# Designing a minibinder against an ASCH domain protein

The target, an ASCH domain-containing protein from Acidithiobacillus ferrivorans: MKRDGTKVQQMPNNPELLTQTRKERPILFNSEMVNAILDGRKAVTRRIAKGIIPKSPAGKPGDILWVRETWMDLLGTGIDGDAVHRGRYAYGAECLPGSFSDEARKDFGLKWKPSIHMPREACRLRLKVTDVRLERLQDISAEEARAEGCPTASQKDPVGWYRSLWQSIHGHASWDADPSVWVIHFEVVR

The starting design, a 66-residue minibinder: SLREELIQVIYQPKKYRERNKKEIRKIMSKIIDILEKELKKAEKKKDKKKAKMLRKMLKYARRLIQ

Here is the predicted structure of the unmutated complex.
Amino acid sequence: MKRDGTKVQQMPNNPELLTQTRKERPILFNSEMVNAILDGRKAVTRRIAKGIIPKSPAGKPGDILWVRETWMDLLGTGIDGDAVHRGRYAYGAECLPGSFSDEARKDFGLKWKPSIHMPREACRLRLKVTDVRLERLQDISAEEARAEGCPTASQKDPVGWYRSLWQSIHGHASWDADPSVWVIHFEVVR
Amino acid sequence: SLREELIQVIYQPKKYRERNKKEIRKIMSKIIDILEKELKKAEKKKDKKKAKMLRKMLKYARRLIQ
């Protein structure tokens, strides 16, 4: 009845060994893309495939991606102990330019830290990979462009929106280059 | 510190602040009372740096109550 499948054999007390039984890879998203994921609008991402024999940056279906995003450590800004545990980190996705909290950040002299430096401890968003494919960039469909996080205002031309997004990230000529891309489908881990 | 408490509330997600509006209002009202007293003290002592910081904190604490 209680015997197997539901328990890791000889589960160590060391939490690091528990995380080693999963393949978890970091993935960087800017704040707009993080919000698209949290809003349920984004379930796929495209990353340029580099090299003669490209390797998936997301592994394979079933693997976990831990999201790195623009962040801030609030340590030393809360009440002793309790606040640090619950509200230690702030995220740029929750603090859009021109918002109440962005105004406050500037007034209090607080600085965002880049996603590449975000520690695993600050990660709040994990994604389970459901499919990984190698495709040409321009083969993206309207449905897939919507799943890249297309905002409500752009729904009539989602591929046009995605082209503009791509060019803003990779440069004006990057769309016409039509590179090979890893197409990574995912769902949010609850 | 009061600054740290205020900052922690400011950076809560908007949904959390909306859901807990009554509790936040109670906490911020207490903080505002203390900040107003501290501001008067700082102004009397002509401590311009402290007074400027206290005014910034009051600005945001008052907006959180609105």

The site centers on a helical stretch of the target that presents F100, S101, E103, A104, R105, D107 and F108. Beside it lie the target's M72, A90 and L110, and loop residues including L74, R86 and G87. The binder meets this surface with helices 1 and 4.

All structures here are models, and computation, with no measurement, decides whether an edit helps, hurts or leaves binding alone. Each trial is made on the template, meaning the best design so far, and is compared with it.

## Helix 4 and the body of the binder

Trial 1. What does Y60L do in the binder's helix 4?

Prediction: Y60L is expected to impair binding severely. In the template, the tyrosine lies against target F100, E103, A104, D107 and F108, and hydrogen-bonds to D107 and the backbone of E103. Leucine has no ring or polar group to offer, which may matter, but the variant cannot be placed reliably enough to read its contacts.

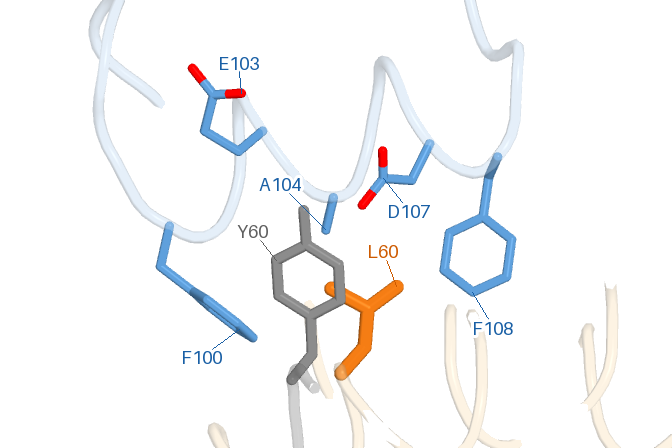
Y60L beside target F100, E103, A104, D107 and F108, with the old side chain gray, the new one orange and the target's residues blue. Throughout, dashed lines are the polar contacts of just the one model drawn; the text follows the consensus of the predictions, so the two can differ.

Trial 2. How does I27K, in the binder's helix 3, fare?

Prediction: I27K is predicted to improve binding, and it joins the template. Neither isoleucine nor lysine keeps a lasting contact with the target, so the interface does not explain the gain. An effect on the binder's fold or overall charge is possible.

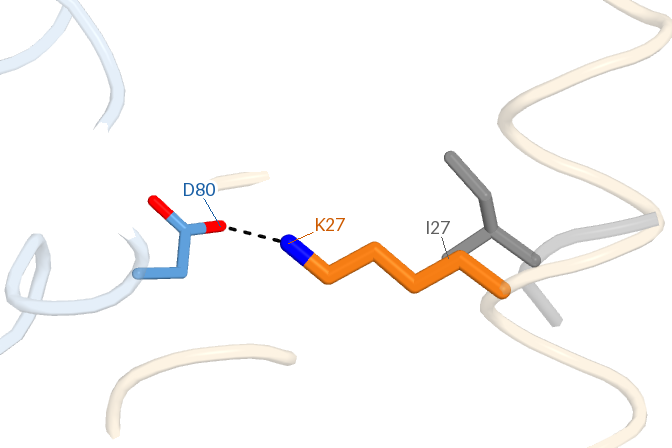
I27K, shown with target D80.

Trial 3. What happens with Y60H on the binder?

Prediction: With Y60H, modelled binding is essentially unchanged, and the template stays. Histidine touches the same target residues as tyrosine and keeps the hydrogen bond to D107. The bond to the backbone of target E103 goes, as does one from binder K56 to the backbone of D107. A smaller polar ring seems able to do most of the job.

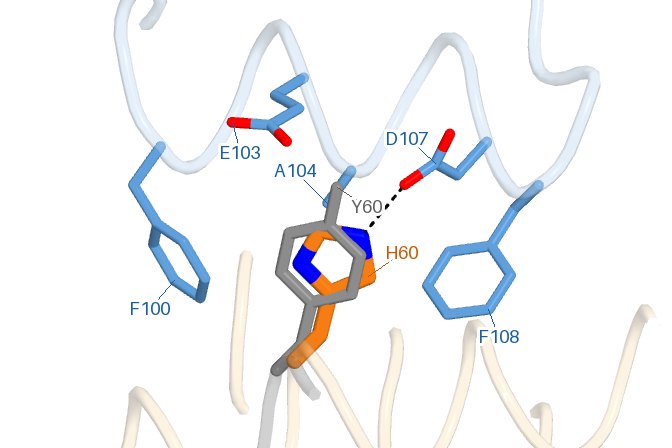
Y60H among target F100, E103, A104, D107 and F108.

Trial 4. And Y60R at the same binder position?

Prediction: Y60R is predicted to impair binding greatly. Arginine might seem a natural partner for the acidic target residues E103 and D107, yet the model finds no dependable placement for this variant. A long, flexible side chain is probably a poor substitute for a compact ring between target F100 and F108.

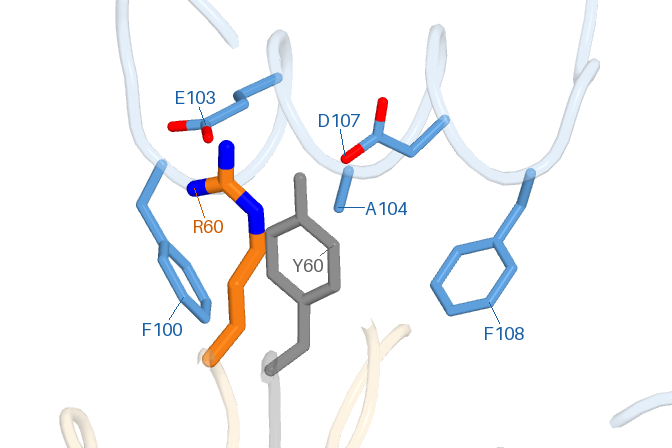
Y60R, laid onto the earlier design's pose, with target F100, E103, A104, D107 and F108.

Trial 5. What comes of R3I/K59H/Y60H, spanning binder helices 1 and 4?

Prediction: Together these edits sharply impair computed binding. Binder R3 hydrogen-bonds to the backbone of target F108, whereas I3 only rests against that residue. Binder K59 forms salt bridges with target E103 and D107, while H59 merely grazes E103. Binder H60 keeps its bond to D107 but loses touch with F100. Since Y60H alone is tolerated, the cost likely comes from the other edits or from the combination.

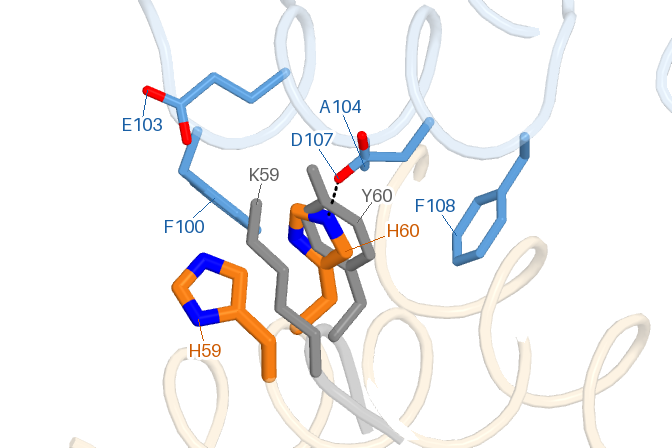
Y60H and K59H near target F100, E103, A104, D107 and F108.

Trial 6. What does Y60L do now that the binder carries K27?

Prediction: Y60L is again predicted to impair binding severely. This time the contacts can be read: leucine touches target F100, A104 and F108, but loses the tyrosine's contacts and hydrogen bonds with E103 and D107. Binder R3 settles against target F108, while binder I7 leaves target L110 and binder K56 loses its backbone bond to D107. Hydrophobic contact alone appears insufficient at position 60.

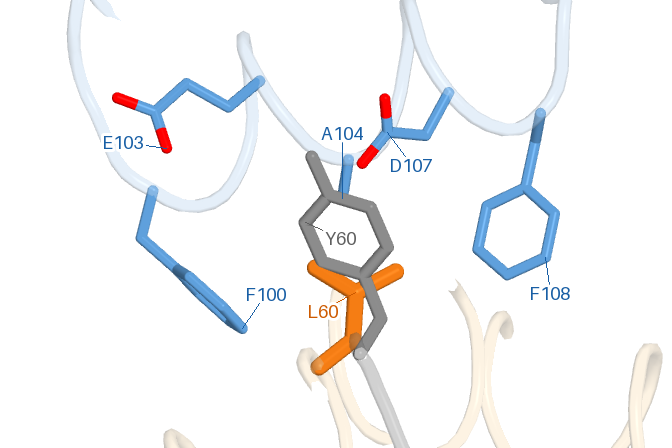
Y60L with target F100, E103, A104, D107 and F108.

## Helix 1 and the loop that follows

Trial 7. What is the effect of E5K in the binder's helix 1?

Prediction: E5K leaves expected binding about where it is and is not kept. Neither side chain engages the target consistently, which may be why reversing the charge matters so little.

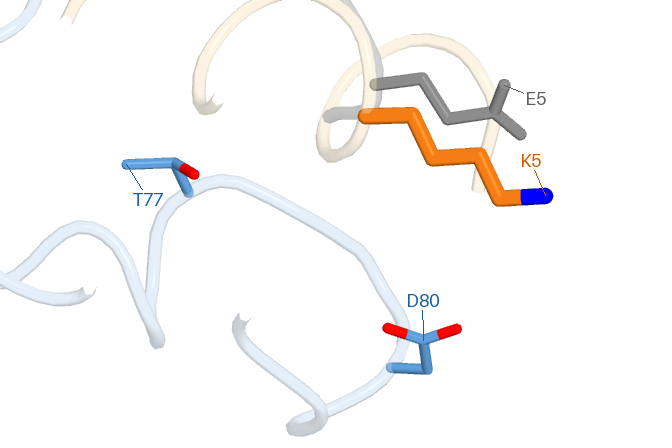
E5K, shown with target T77 and D80.

Trial 8. How does Q12R fare in the binder's loop after helix 1?

Prediction: Q12R makes no appreciable difference to modelled binding, so glutamine stays. It only brushes target R86 and G87, and arginine has no persistent contact at all. There seems to be little to lose in this exchange.

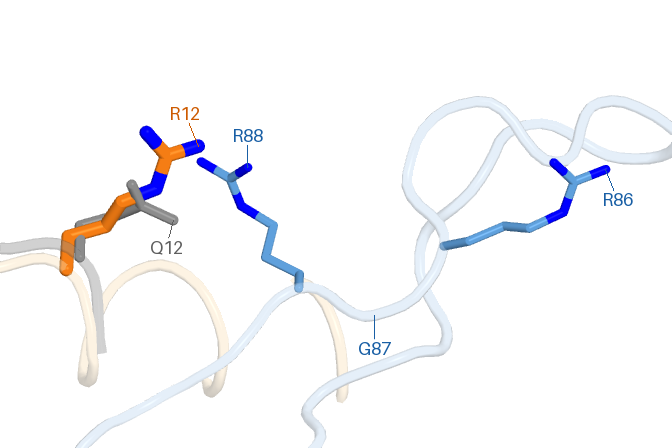
Q12R near target R86, G87 and R88.

Trial 9. What about Q12N at that binder position?

Prediction: Q12N is predicted to impair binding. The shorter amide nonetheless gains contact with target G87 and a hydrogen bond to its backbone, and binder E4 reaches target G78. However, binder K15 now sits close to target R86. Repulsion between these positive charges may outweigh the new contacts.

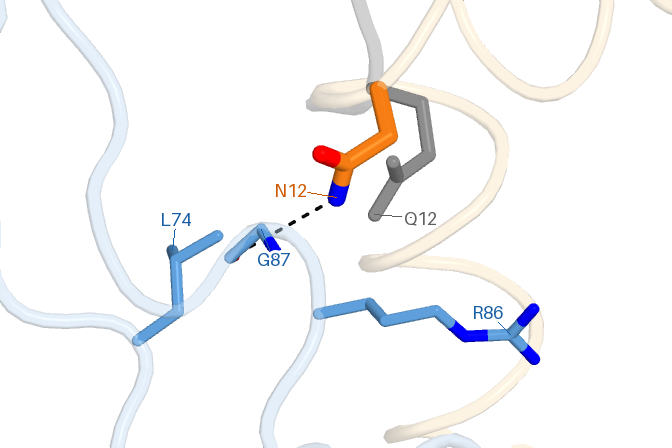
Q12N beside target L74, R86 and G87.

Trial 10. What follows from Y11M in the binder's helix 1?

Prediction: Y11M improves computed binding and enters the template. Tyrosine contacts target M72, L74, A90, S101, R105 and L110, with hydrogen bonds to the backbone of S101 and R105. Methionine gives up those bonds, keeps L74, A90 and R105, and reaches W112. Binder I10, through its backbone, and binder R17 now hydrogen-bond to target S101, although binder K59 loses its salt bridge to target E103. The flexible, nonpolar side chain may fit this largely hydrophobic pocket better and let its neighbors settle.

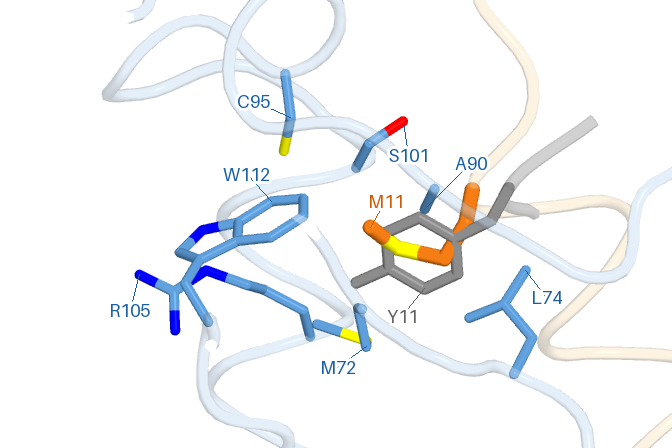
Y11M among target M72, L74, A90, C95, S101, R105 and W112.

## The rim of the interface

Trial 11. What does R17I/R63T/L64F do in binder helices 2 and 4?

Prediction: This set is expected to impair binding. Binder I17 lacks the arginine's hydrogen bond to target S101, and binder I10 loses its bond there too. Binder T63 and F64 still meet target F100, but the salt bridge from position 63 to target E103 is gone. Binder Y16 gains a contact with target R86. The lost polar links are a plausible cause, though no single edit can be blamed.

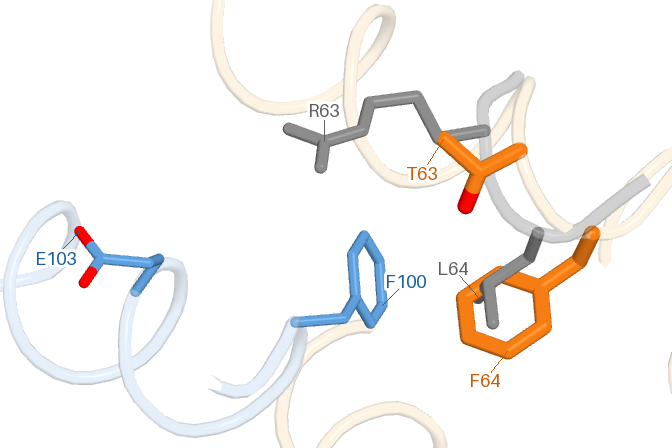
R63T and L64F beside target F100 and E103.

Trial 12. How does the binder respond to R3H/E4Y/L64N?

Prediction: The combination is predicted to impair binding heavily. Binder R3 hydrogen-bonds to the backbone of target T77 and F108, while H3 simply lies against F108. Binder position 4 shifts from target L75 to T77, and binder Q8 leaves target L74. Binder N64 puts a polar amide against target F100, where leucine offers a nonpolar surface. Any of these changes could contribute.

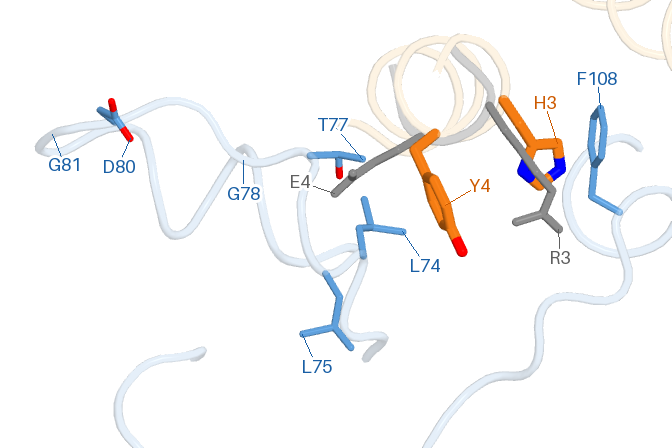
E4Y and R3H with target L74, L75, T77, G78, D80, G81 and F108.

Trial 13. What does Q8M do in the binder's helix 1?

Prediction: Modelled binding holds steady with Q8M, and the template is unchanged. Methionine keeps the glutamine's contact with target L74 and adds L75, and binder K59 regains its salt bridge to target E103. These additions bring no evident benefit.

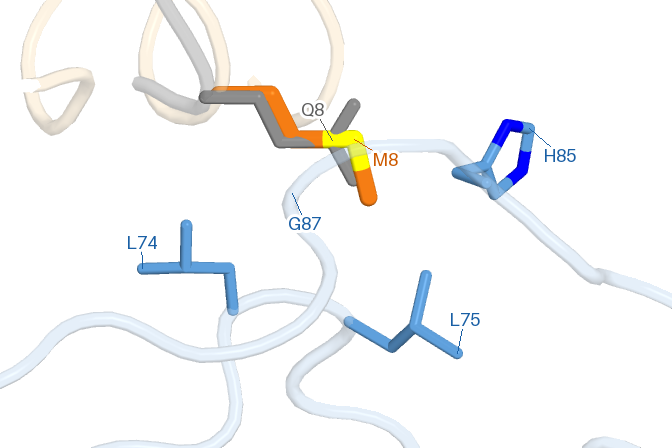
Q8M near target L74, L75, H85 and G87.

Trial 14. And Q8F at the same binder position?

Prediction: Q8F is also predicted to be neutral for binding and is set aside. The ring meets target H85 and R88 in place of L74, and binder R3 loses its bond to the backbone of target F108. Position 8 appears to accept quite different side chains.

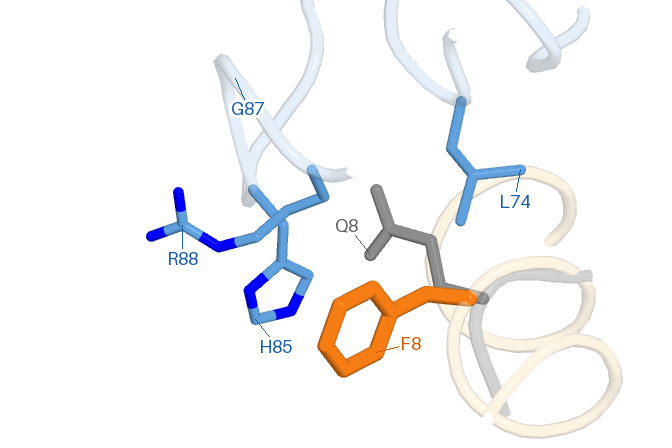
Q8F near target L74, H85, G87 and R88.

Trial 15. What results from E4R/R17S/K56I on the binder?

Prediction: These edits are predicted to improve binding, and all are carried forward. Binder position 4 moves from target L75 to G78, and binder S17 gives up the arginine's bond to target S101. Binder I56 stays against target D107 and F108, without the lysine's backbone hydrogen bond. Binder Q12 now touches target L74 and G87 and bonds to the G87 backbone, while binder R3 loses its bond to target F108 and binder Q8 leaves L74.

Arginine may suit a target loop that carries D80 and D82, though no salt bridge appears, and isoleucine may suit the F108 ring. None of the edits is tested alone, so the credit stays with the set.

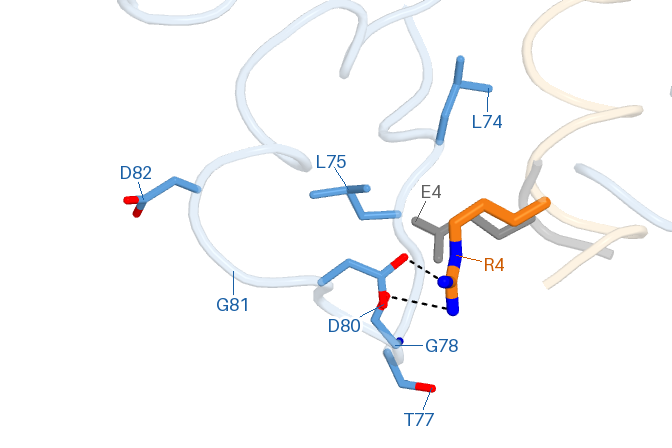
E4R beside target L74, L75, T77, G78, D80, G81 and D82.

## What the target asks of a binder

The best design carries E4R/Y11M/R17S/I27K/K56I: SLRRELIQVIMQPKKYSERNKKEIRKKMSKIIDILEKELKKAEKKKDKKKAKMLRIMLKYARRLIQ

It is predicted to bind far better than the starting design, and its interface is modelled with confidence.

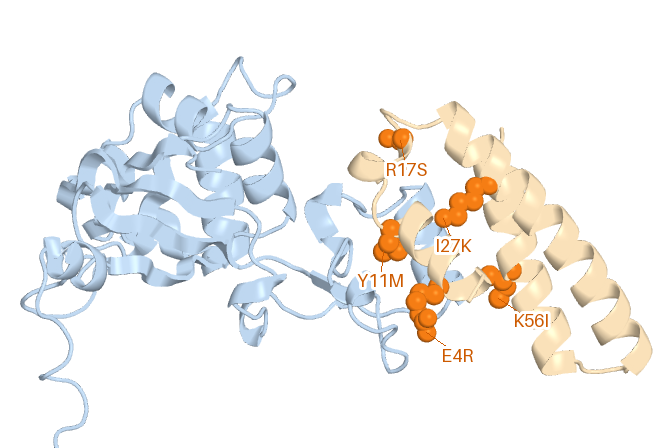
The whole final complex, with the target pale blue, the binder pale orange and the side chains that differ from the start as orange spheres.

The predictions favor a polar aromatic ring at binder position 60, tyrosine or histidine, lying between target F100 and F108 and hydrogen-bonding to D107. At binder position 11 they favor methionine over tyrosine, in the pocket formed by target M72, L74, A90, C95, R105 and W112.

Around these anchors, the favored design covers target F108 with binder I7, M53, I56 and M57, and target F100 with binder I10 and L64. Positive side chains at binder 59 and 63 pair with target E103 and, for K59, D107. Binder Q8 and Q12 hydrogen-bond to the target backbone at R86, G87 and Y89. Most of these supporting positions are not tested singly, and binder positions 5 and 8 tolerate the edits tried.

The predictions argue against leucine or arginine at binder position 60 and asparagine at 12. More tentatively, because the edits come in groups, they discourage removing the positive charge at binder 59 or 63, or placing a polar residue at 64.